The target is the bacterial enzyme 2,3,4,5-tetrahydropyridine-2,6-dicarboxylate N-acetyltransferase: MAINGPDVTLDHPAFIHPSAEIFGKVHIGRDASVWLNVVIRAENQSVEIGEGSNVQDFVMIHVGASTGTRIGRHCSIAHHSTVHGCTLGDNCLVGINVTIMDGAVIGKNCVIGGHSLITENTVIPDNSIVMGTPGRVVKTRNSFMQTRMNALAYVRNAKAYAAGRYREWDQPEFVAAMMAARAEFEREMAEAESAMAEQNAT

The starting binder is a nanobody of 118 residues: EVKLVESGGGLVQPGGSLRLSCAASGFTIMFYIMGWYRQTPGKQRDLVADILSDGDAEYGDSVKGRFTISRDNTKNTVYLQMNSLKPEDTAVYYCAATSLELRHPAYWGQGTQVTVSS

Predicted structure:
């Protein structure tokens, strides 16, 4: 039986573990990764997984009757979470064992704390920290750097796994590469903020 | 194996300054929200300040404007600069590392005593 169904499209993902089961209209973006025992099904609607996003062990991704599932770029979907018929903006971190239900819309740079339940049609603004069952915004804070760095660490670890290396995360070379990437993202954020401020002044 | 070690506590007069340091070993702080908490006897630990990996910092209302948290990811160390100290700042100060996935401190230091007294 094929691990990926005939309607799945891949754009150079970093890693898809052989134990993952992926069926229906599913698109997996560049440098995205799908980890052990993940299940993704889109027999109706569609699933999109953006560039550099990671779908960690035992995650379930499905769709709603009238809603697909879209995961933006550089998102991290942590172990045992259920992502079901919803939209996540770029640079989100979904904590361990979270459930996100049909029609929920989550903005960019959000963090959903572990064991939270995001109920149907809930709208979460950009830069939100969400906790609870049911989930509520408990703080507005731009988590971009934290979530972006976590996503990059997973891209690097995914490529290491694909090459048969399972201890990459604690190697000095990995740590150095992550430090260098952080500095690059800091400069990019500062330039974007300056450009936005200059544009608004004109 | 994971360890957070605070230093820099002590006795200081009201209006004085102290600088706390927290050295981490056994893990890299780069992926954690680092923070300082304080505790007086019989009370829960209260968040004093935390700082994201990009340097974005937030403070408790009672210390805003007087305390500054900073981090040096290359030295695996977090600092708390405490200025204009008041007697009510007297407490044991703890360094903590919070994972994004749990939004709860995963590791704690042993604490360092700060006493503000004339």
């Amino acid at each position: 039986m094929a691990i990926n169904g005939p309607d799945v499209t891949l754009d150079h993902p970093a890693f898809i573990h052989p134990s993952a089961e992926i069926f229906g209209k599913v698109h997996i973006g560049r440098d995205a990764s799908v980890w052990l025992n993940v299940v993704i099904r889109a027999e109706n609607q569609s699933v999109e997984i953006g560039e550099g996003s990671n779908v960690q062990d035992f995650v379930m991704i499905h769709v709603g009757a009238s809603t697909g599932t879209r995961i933006g770029r550089h998102c991290s979907i942590a172990h045992h979470s259920t992502v079901h018929g919803c939209t996540l903006g770029d640079n989100c971190l979904v904590g361990i064992n979270v459930t996100i239900m049909d029609g929920a819309v989550i903005g960019k740079n959000c963090v959903i704390g572990g064991h939270s339940l995001i109920t149907e049609n809930t709208v979460i603004p950009d830069n939100s920290i969400v906790m609870g069952t049911p989930g509520r915004v408990v703080k507005t804070r731009n988590s971009f750097m934290q979530t972006r760095m976590n996503a990059l660490a997973y891209v690097r670890n995914a490529k290491a796994y694909a090459a048969g290396r399972y201890r990459e995360w604690d190697q000095p070379e990995f740590v150095a590469a992550m430090m260098a990437a952080r500095a690059e993202f800091e400069r990019e954020m500062a330039e974007a903020e300056s450009a936005m401020a200059e544009q608004n002044a004109t | 194996e994971v360890k957070l070690v605070e230093s820099g506590g002590g006795l200081v007069q009201p209006g004085g300054s102290l600088r706390l340091s927290c050295a981490a070993s056994g893990f890299t702080i780069m992926f954690y929200i680092m923070g300082w908490y304080r505790q007086t006897p019989g009370k829960q630990r209260d968040l004093v300040a935390d700082i994201l990996s990009d340097g974005d910092a937030e403070y408790g209302d009672s210390v805003k404007g007087r305390f500054t948290i900073s981090r040096d990811n290359t030295k695996n160390t977090v600092y708390l600069q405490m200025n204009s100290l008041k007697p009510e700042d007297t407490a044991v100060y703890y360094c903590a590392a919070t994972s994004l996935e749990l939004r709860h401190p995963a590791y704690w230091g042993q604490g360092t005593q700060v006493t503000v007294s004339s």

The site has a helical side, where the target presents Met145, Met149, Met178 and Met179 alongside the polar Gln146 and Arg182. Nearby strands and loops supply more nonpolar surface, including Leu93, Val111 and Met131, and the positive charges of Lys139 and Arg141. Of the nanobody's three binding loops, CDR1 lies against the helices, CDR2 reaches from the helices to the charged pair, and CDR3 mostly covers the nonpolar strands and loops.

Residues are numbered sequentially along each chain, not by an antibody scheme. Every structure and binding outcome here comes from computation, not experiment. Each trial makes one replacement in the current lead, the best design so far, and is compared with it.

The first trial changes the binder's methionine 30 to tyrosine, and predicted affinity decreases sharply. In CDR1, Met30 nestles among the target's Met149, Met178 and Met179. The tyrosine variant cannot be placed reliably, so its contacts are unknown. One plausible reading is that this greasy patch accommodates a flexible, nonpolar chain more readily than a rigid ring tipped with a hydroxyl.

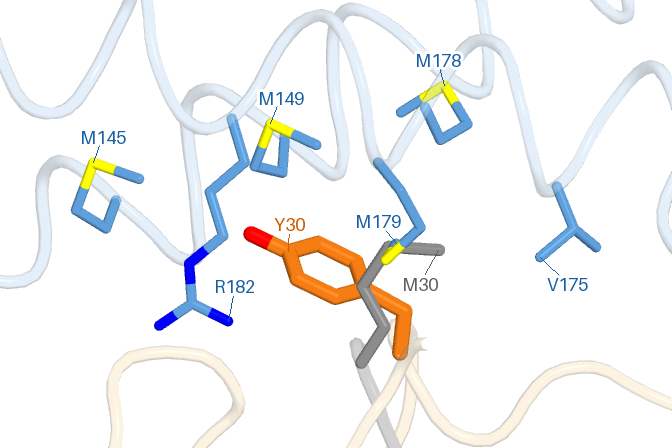
Methionine 30 (gray) to tyrosine (orange), with target residues in blue, including Met149, Met178 and Met179. Throughout, dashed lines are the polar contacts of just the one model drawn; the text follows the consensus of the predictions, so the two can differ.

Changing leucine 52 to arginine in CDR2 is expected to hurt binding. The leucine rests against the target's Arg141 and Gln146, while the variant's position is uncertain. A new positive charge beside Arg141 could be repelled, and might also compete for the binder's Asp50, Asp56 and Glu58, which form salt bridges with that target residue.

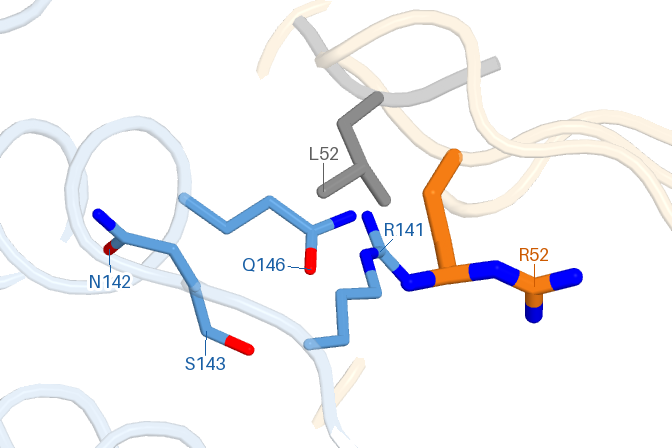
Leucine 52 to arginine, beside the target's Arg141, Asn142, Ser143 and Gln146.

In CDR1, tyrosine 32 to asparagine is computed to be unfavorable. Tyr32 hydrogen-bonds to the target's Gln146 through its backbone, which asparagine could in principle do too. With no dependable model of the variant, the contacts leave this loss unexplained.

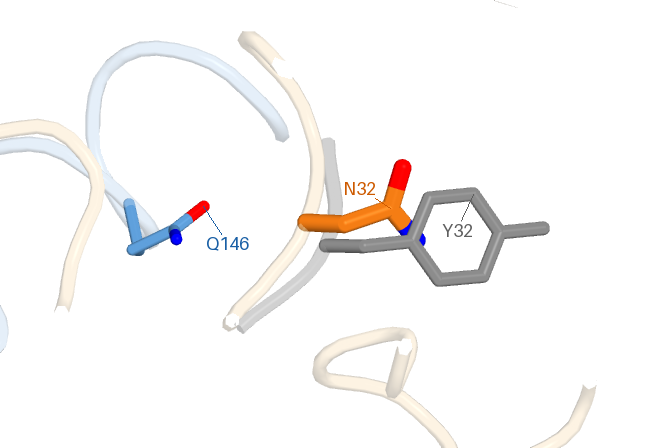
Tyrosine 32 to asparagine, shown with the target's Gln146.

The next trial takes leucine 52 to threonine, which is predicted to weaken binding. Where the threonine would sit is unclear. It is shorter and more polar than leucine and branches closer to the backbone, so it may fail to reproduce leucine's fit against the target's Arg141 and Gln146.

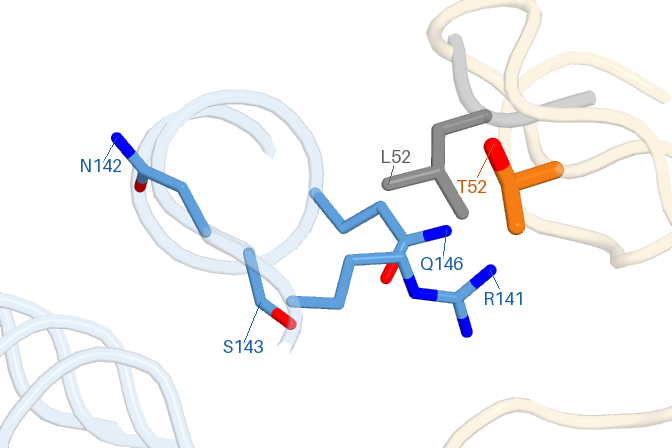
Leucine 52 to threonine, near target residues Arg141, Asn142, Ser143 and Gln146.

Threonine 28 to tyrosine leaves predicted affinity essentially unchanged. This CDR1 threonine has no lasting contact with the target, whereas the tyrosine reaches Val175 on the helical side. Elsewhere, the binder's Glu101 picks up contact with the target's Gly95. Touching more of the target does not necessarily improve a design, and the starting sequence remains the current lead.

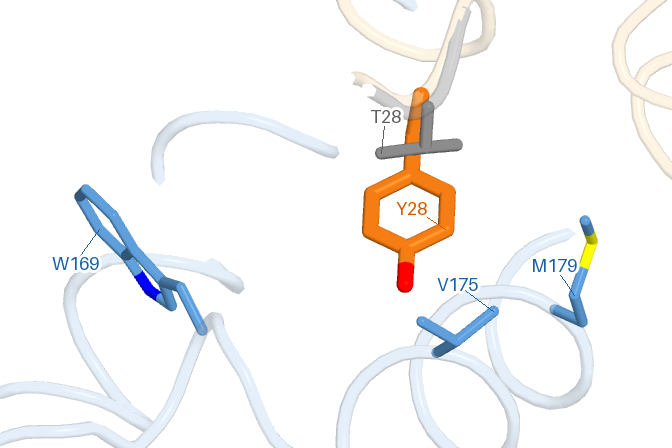
Threonine 28 to tyrosine, with the target's Trp169, Val175 and Met179.

In CDR2, serine 53 to asparagine is expected to enhance affinity. Serine's backbone hydrogen-bonds to the target's Gln146 and Arg182, and its side chain also bonds to Gln146. Asparagine keeps all of this, lies against Met145 and Gln146, and adds a hydrogen bond to the Met145 backbone. Farther away, the binder's Phe31 gains contact with target Met149, and its Leu100 with target Val111. The longer side chain may help the whole interface settle more closely. Asn53 is carried forward.

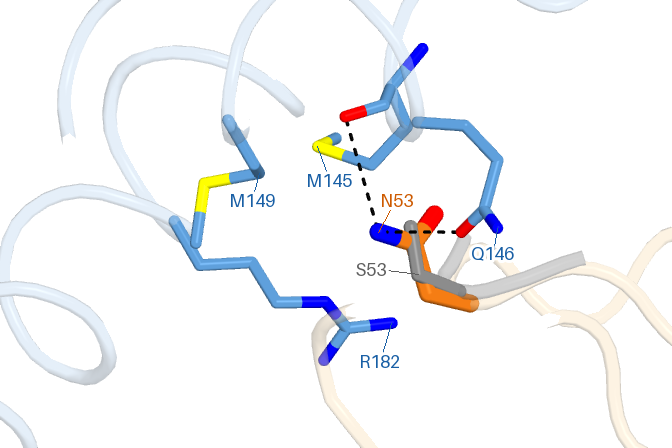
Serine 53 to asparagine, among the target's Met145, Gln146, Met149 and Arg182.

On this new lead, leucine 52 to isoleucine is computed to be strongly unfavorable. Leucine's contacts with the target's Arg141 and Gln146 give way to an arrangement too uncertain to describe. Because these side chains are isomers, the result points to shape: isoleucine, like threonine, branches right next to the backbone, and being similarly nonpolar appears not to be enough.

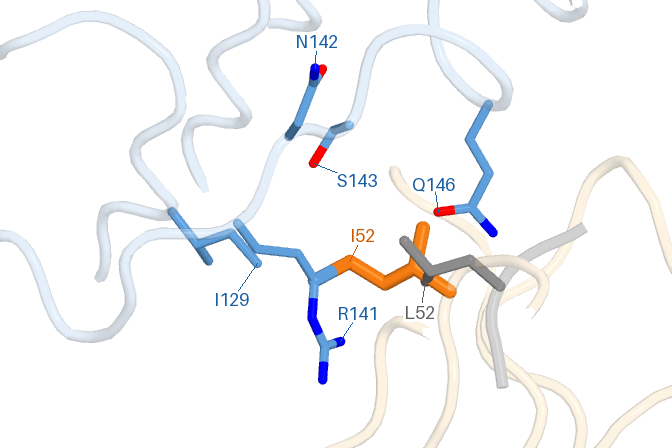
Leucine 52 to isoleucine, with target residues including Ile129, Arg141 and Gln146.

Changing asparagine 53 to lysine is expected to reduce affinity greatly. The asparagine sits in a hydrogen-bond network with the target's Met145, Gln146 and Arg182, and no trustworthy placement emerges for the lysine variant. A long, positively charged side chain is probably a poor match for a spot bordered by methionine and arginine.

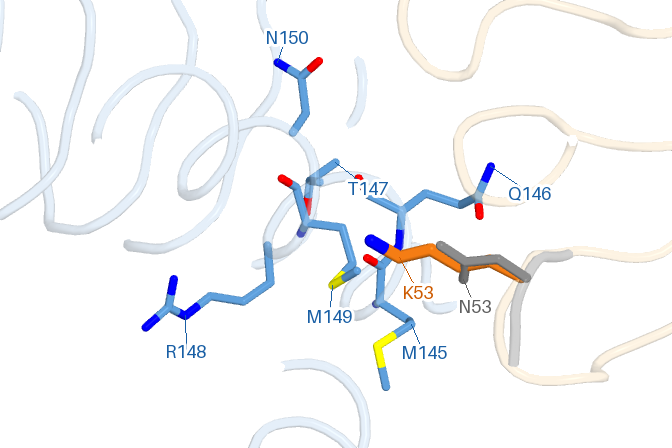
Asparagine 53 to lysine, laid onto the earlier design's pose, near the target's Met145, Gln146, Arg148 and Met149.

With phenylalanine 31 to arginine, predicted affinity decreases steeply. The CDR1 phenylalanine fits into a nonpolar cluster formed by the target's Met149, Ala153, Phe174 and Met178. Arginine's own contacts cannot be assigned, but it would likely give up that aromatic packing and bring a charge among side chains that cannot balance it.

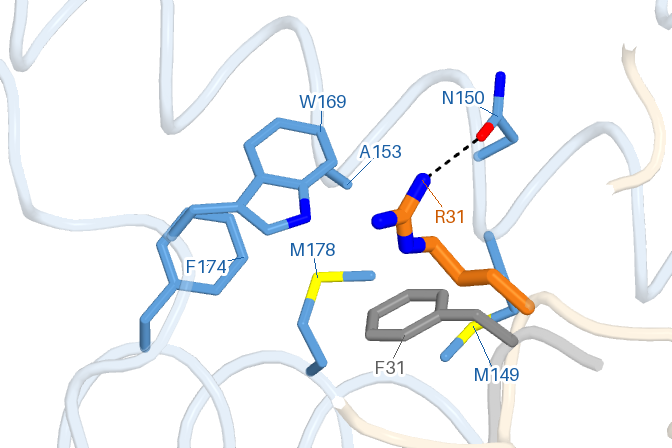
Phenylalanine 31 to arginine, with target residues including Met149, Ala153, Phe174 and Met178.

In CDR3, leucine 100 to phenylalanine is predicted to weaken binding substantially. Leu100 touches the target's Leu93, Val111 and Gln146, spanning the loops and the helical side. The variant's binding geometry is unresolved. Since both residues are hydrophobic, the likeliest inference is that the larger, flat ring does not fit the space leucine occupies.

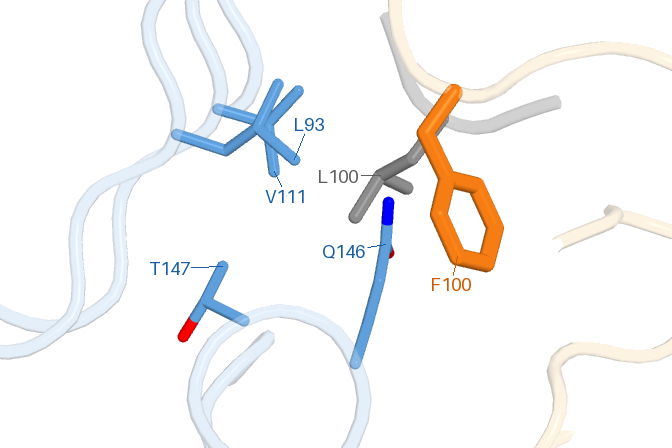
Leucine 100 to phenylalanine, amid the target's Leu93, Val111, Gln146 and Thr147.

Aspartate 54 to serine, in CDR2, is expected to help binding. Aspartate lies against the target's Met145, and serine keeps that contact while also meeting Met189. A carboxylate is costly to shield from water, so a small, neutral side chain may be more comfortable beside these methionines. Ser54 joins Asn53 in the current lead.

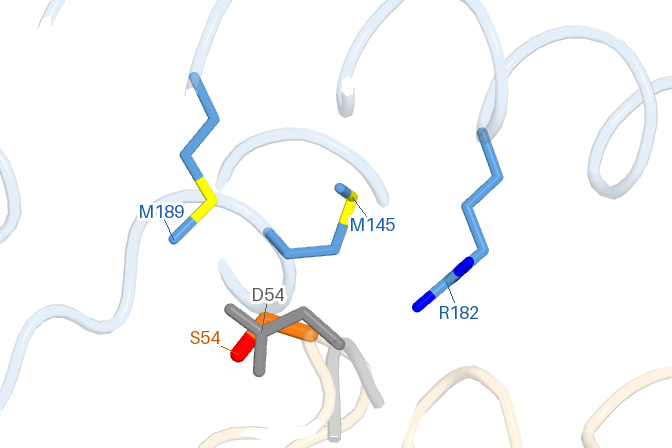
Aspartate 54 to serine, beside the target's Met145, Arg182 and Met189.

Changing arginine 103 to leucine in CDR3 is predicted to strengthen binding greatly. In the current lead, the arginine contacts only the target's Met131. Leucine retains Met131 and also settles against Val111 and Gly113. None of these offers arginine a countercharge, so a compact hydrocarbon side chain plausibly covers them better and at less cost. Leu103 is kept, along with Asn53 and Ser54.

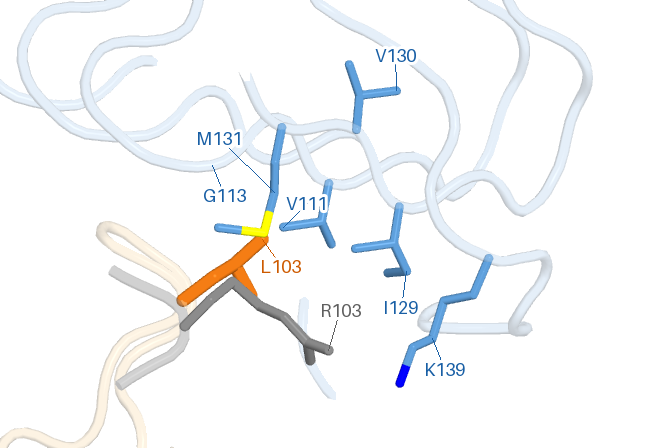
Arginine 103 to leucine, with target residues including Val111, Gly113, Ile129 and Met131.

Tyrosine 32 to tryptophan is computed to be roughly neutral. In the current lead, Tyr32 only grazes the target's Gln146, and tryptophan does the same. Taken with the earlier loss for asparagine, this suggests that a large aromatic residue may matter for supporting the binder's own loop, though the contacts do not establish that. Tyrosine stays.

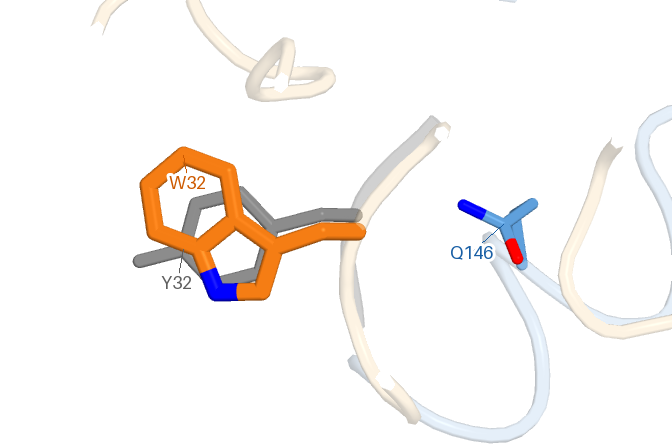
Tyrosine 32 to tryptophan, next to the target's Gln146.

Shortening glutamate 58 to aspartate makes little difference to predicted affinity. The CDR2 glutamate lies along the target's Lys139 and Arg141 and forms salt bridges with both, while aspartate keeps only the bridge to Lys139. The loss may be tolerable because the binder's Asp50 and Asp56 also pair with Arg141. The current lead retains Glu58.

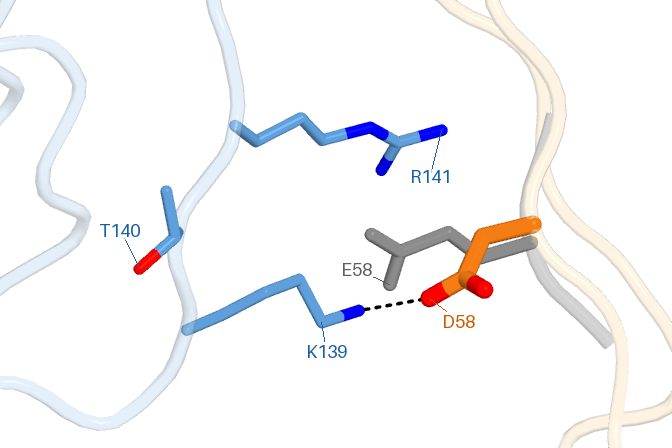
Glutamate 58 to aspartate, with the target's Lys139, Thr140 and Arg141.

Asparagine 53 to phenylalanine is expected neither to help nor to hurt appreciably. The backbone hydrogen bonds to the target's Gln146 and Arg182 survive. The side-chain bond to Gln146 goes, and the ring lies against Met145, Met149, Met179 and Arg182.

Neighboring binder residues adjust as well. The backbones of Met30 and Tyr32 gain hydrogen bonds to target Gln146 and Phe31 reaches target Asn150, while Met30 loses target Met149 and Leu52 loses target Gln146. These gains and losses seem to cancel, and Asn53 remains.

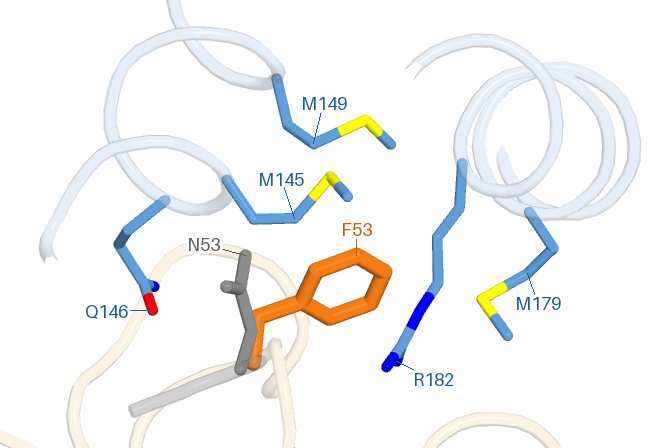
Asparagine 53 to phenylalanine, among the target's Met145, Gln146, Met149, Met179 and Arg182.

With asparagine 53 to valine, predicted affinity again holds about steady. Valine preserves the packing against the target's Met145 and Gln146 and the backbone bonds to Gln146 and Arg182. Its side chain cannot hydrogen-bond, but the binder's Tyr32 regains a backbone bond to Gln146. A polar side chain therefore looks dispensable here, provided the packing and backbone bonds persist. The current lead is unchanged.

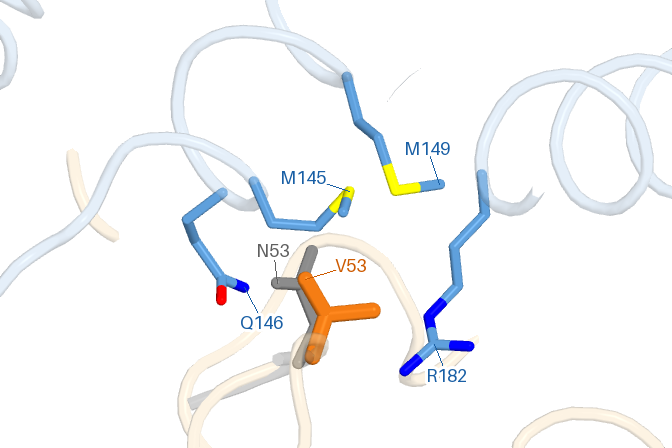
Asparagine 53 to valine, with the target's Met145, Gln146, Met149 and Arg182.

Changing methionine 30 to phenylalanine has no clear effect on predicted binding. The ring keeps methionine's contacts with the target's Met149, Met178 and Met179 and adds Arg182. Meanwhile, target Gln146 loses its contact with the binder's Leu52 and its hydrogen bond to the Asn53 side chain. Met30 stays. That a ring fits here hints that tyrosine's difficulty is its hydroxyl, although the two replacements are made in different leads.

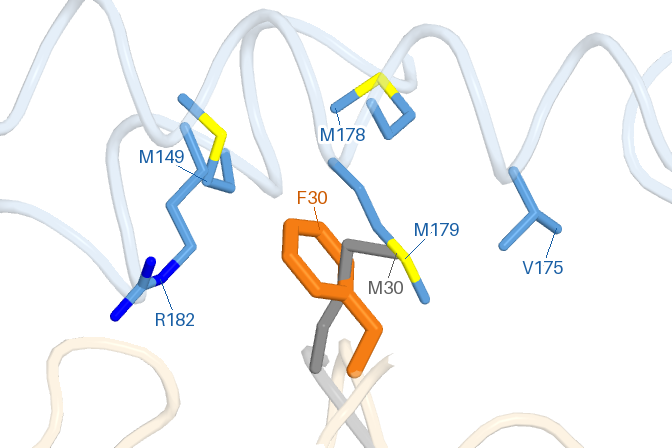
Methionine 30 to phenylalanine, near the target's Met149, Val175, Met178, Met179 and Arg182.

The best design overall combines serine 53 to asparagine, aspartate 54 to serine and arginine 103 to leucine. Its interface is modelled with confidence, and it is predicted to bind far better than the start.

Its sequence is: EVKLVESGGGLVQPGGSLRLSCAASGFTIMFYIMGWYRQTPGKQRDLVADILNSGDAEYGDSVKGRFTISRDNTKNTVYLQMNSLKPEDTAVYYCAATSLELLHPAYWGQGTQVTVSS

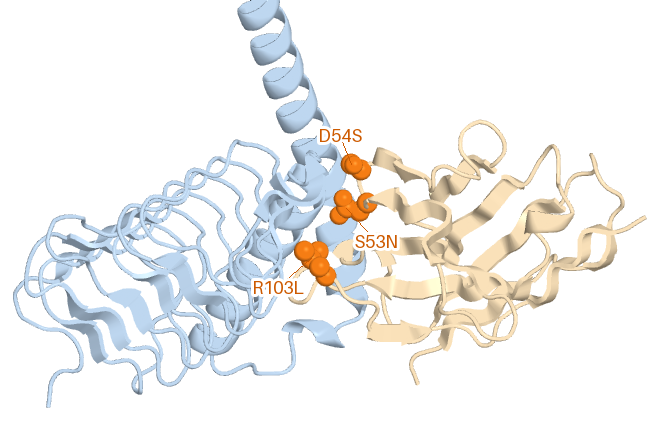
The whole final complex, with the target in pale blue, the binder in pale orange, and the binder's Asn53, Ser54 and Leu103 as orange spheres.

Against this target, the predictions favor well-fitted nonpolar side chains on both sides of the site. On the methionine-rich helices, that means phenylalanine at binder position 31 and methionine or phenylalanine at 30. On the strands and loops, it means leucine at 100 and 103, the latter giving the largest predicted gain. Leucine is also preferred at 52, against the target's Arg141 and Gln146, and an aromatic residue at 32 despite its slight contact.

Around this packing, the favored designs keep a set of polar contacts. Acidic residues at binder positions 50, 56 and 58 face the target's Lys139 and Arg141, with either glutamate or aspartate serving at 58. The backbone of binder Glu101 pairs with target Ile96 and Gly114, and that of position 53 with target Gln146 and Arg182. Position 53 does best with an uncharged side chain that reaches target Met145, whether asparagine, valine or phenylalanine, and 54 does better with serine than aspartate.

The predictions disfavor positive charge at binder positions 31, 52, 53 and 103, tyrosine at 30 and asparagine at 32. They also argue against treating hydrophobic residues as interchangeable: branching next to the backbone at 52 and a phenyl ring at 100 are both expected to reduce affinity.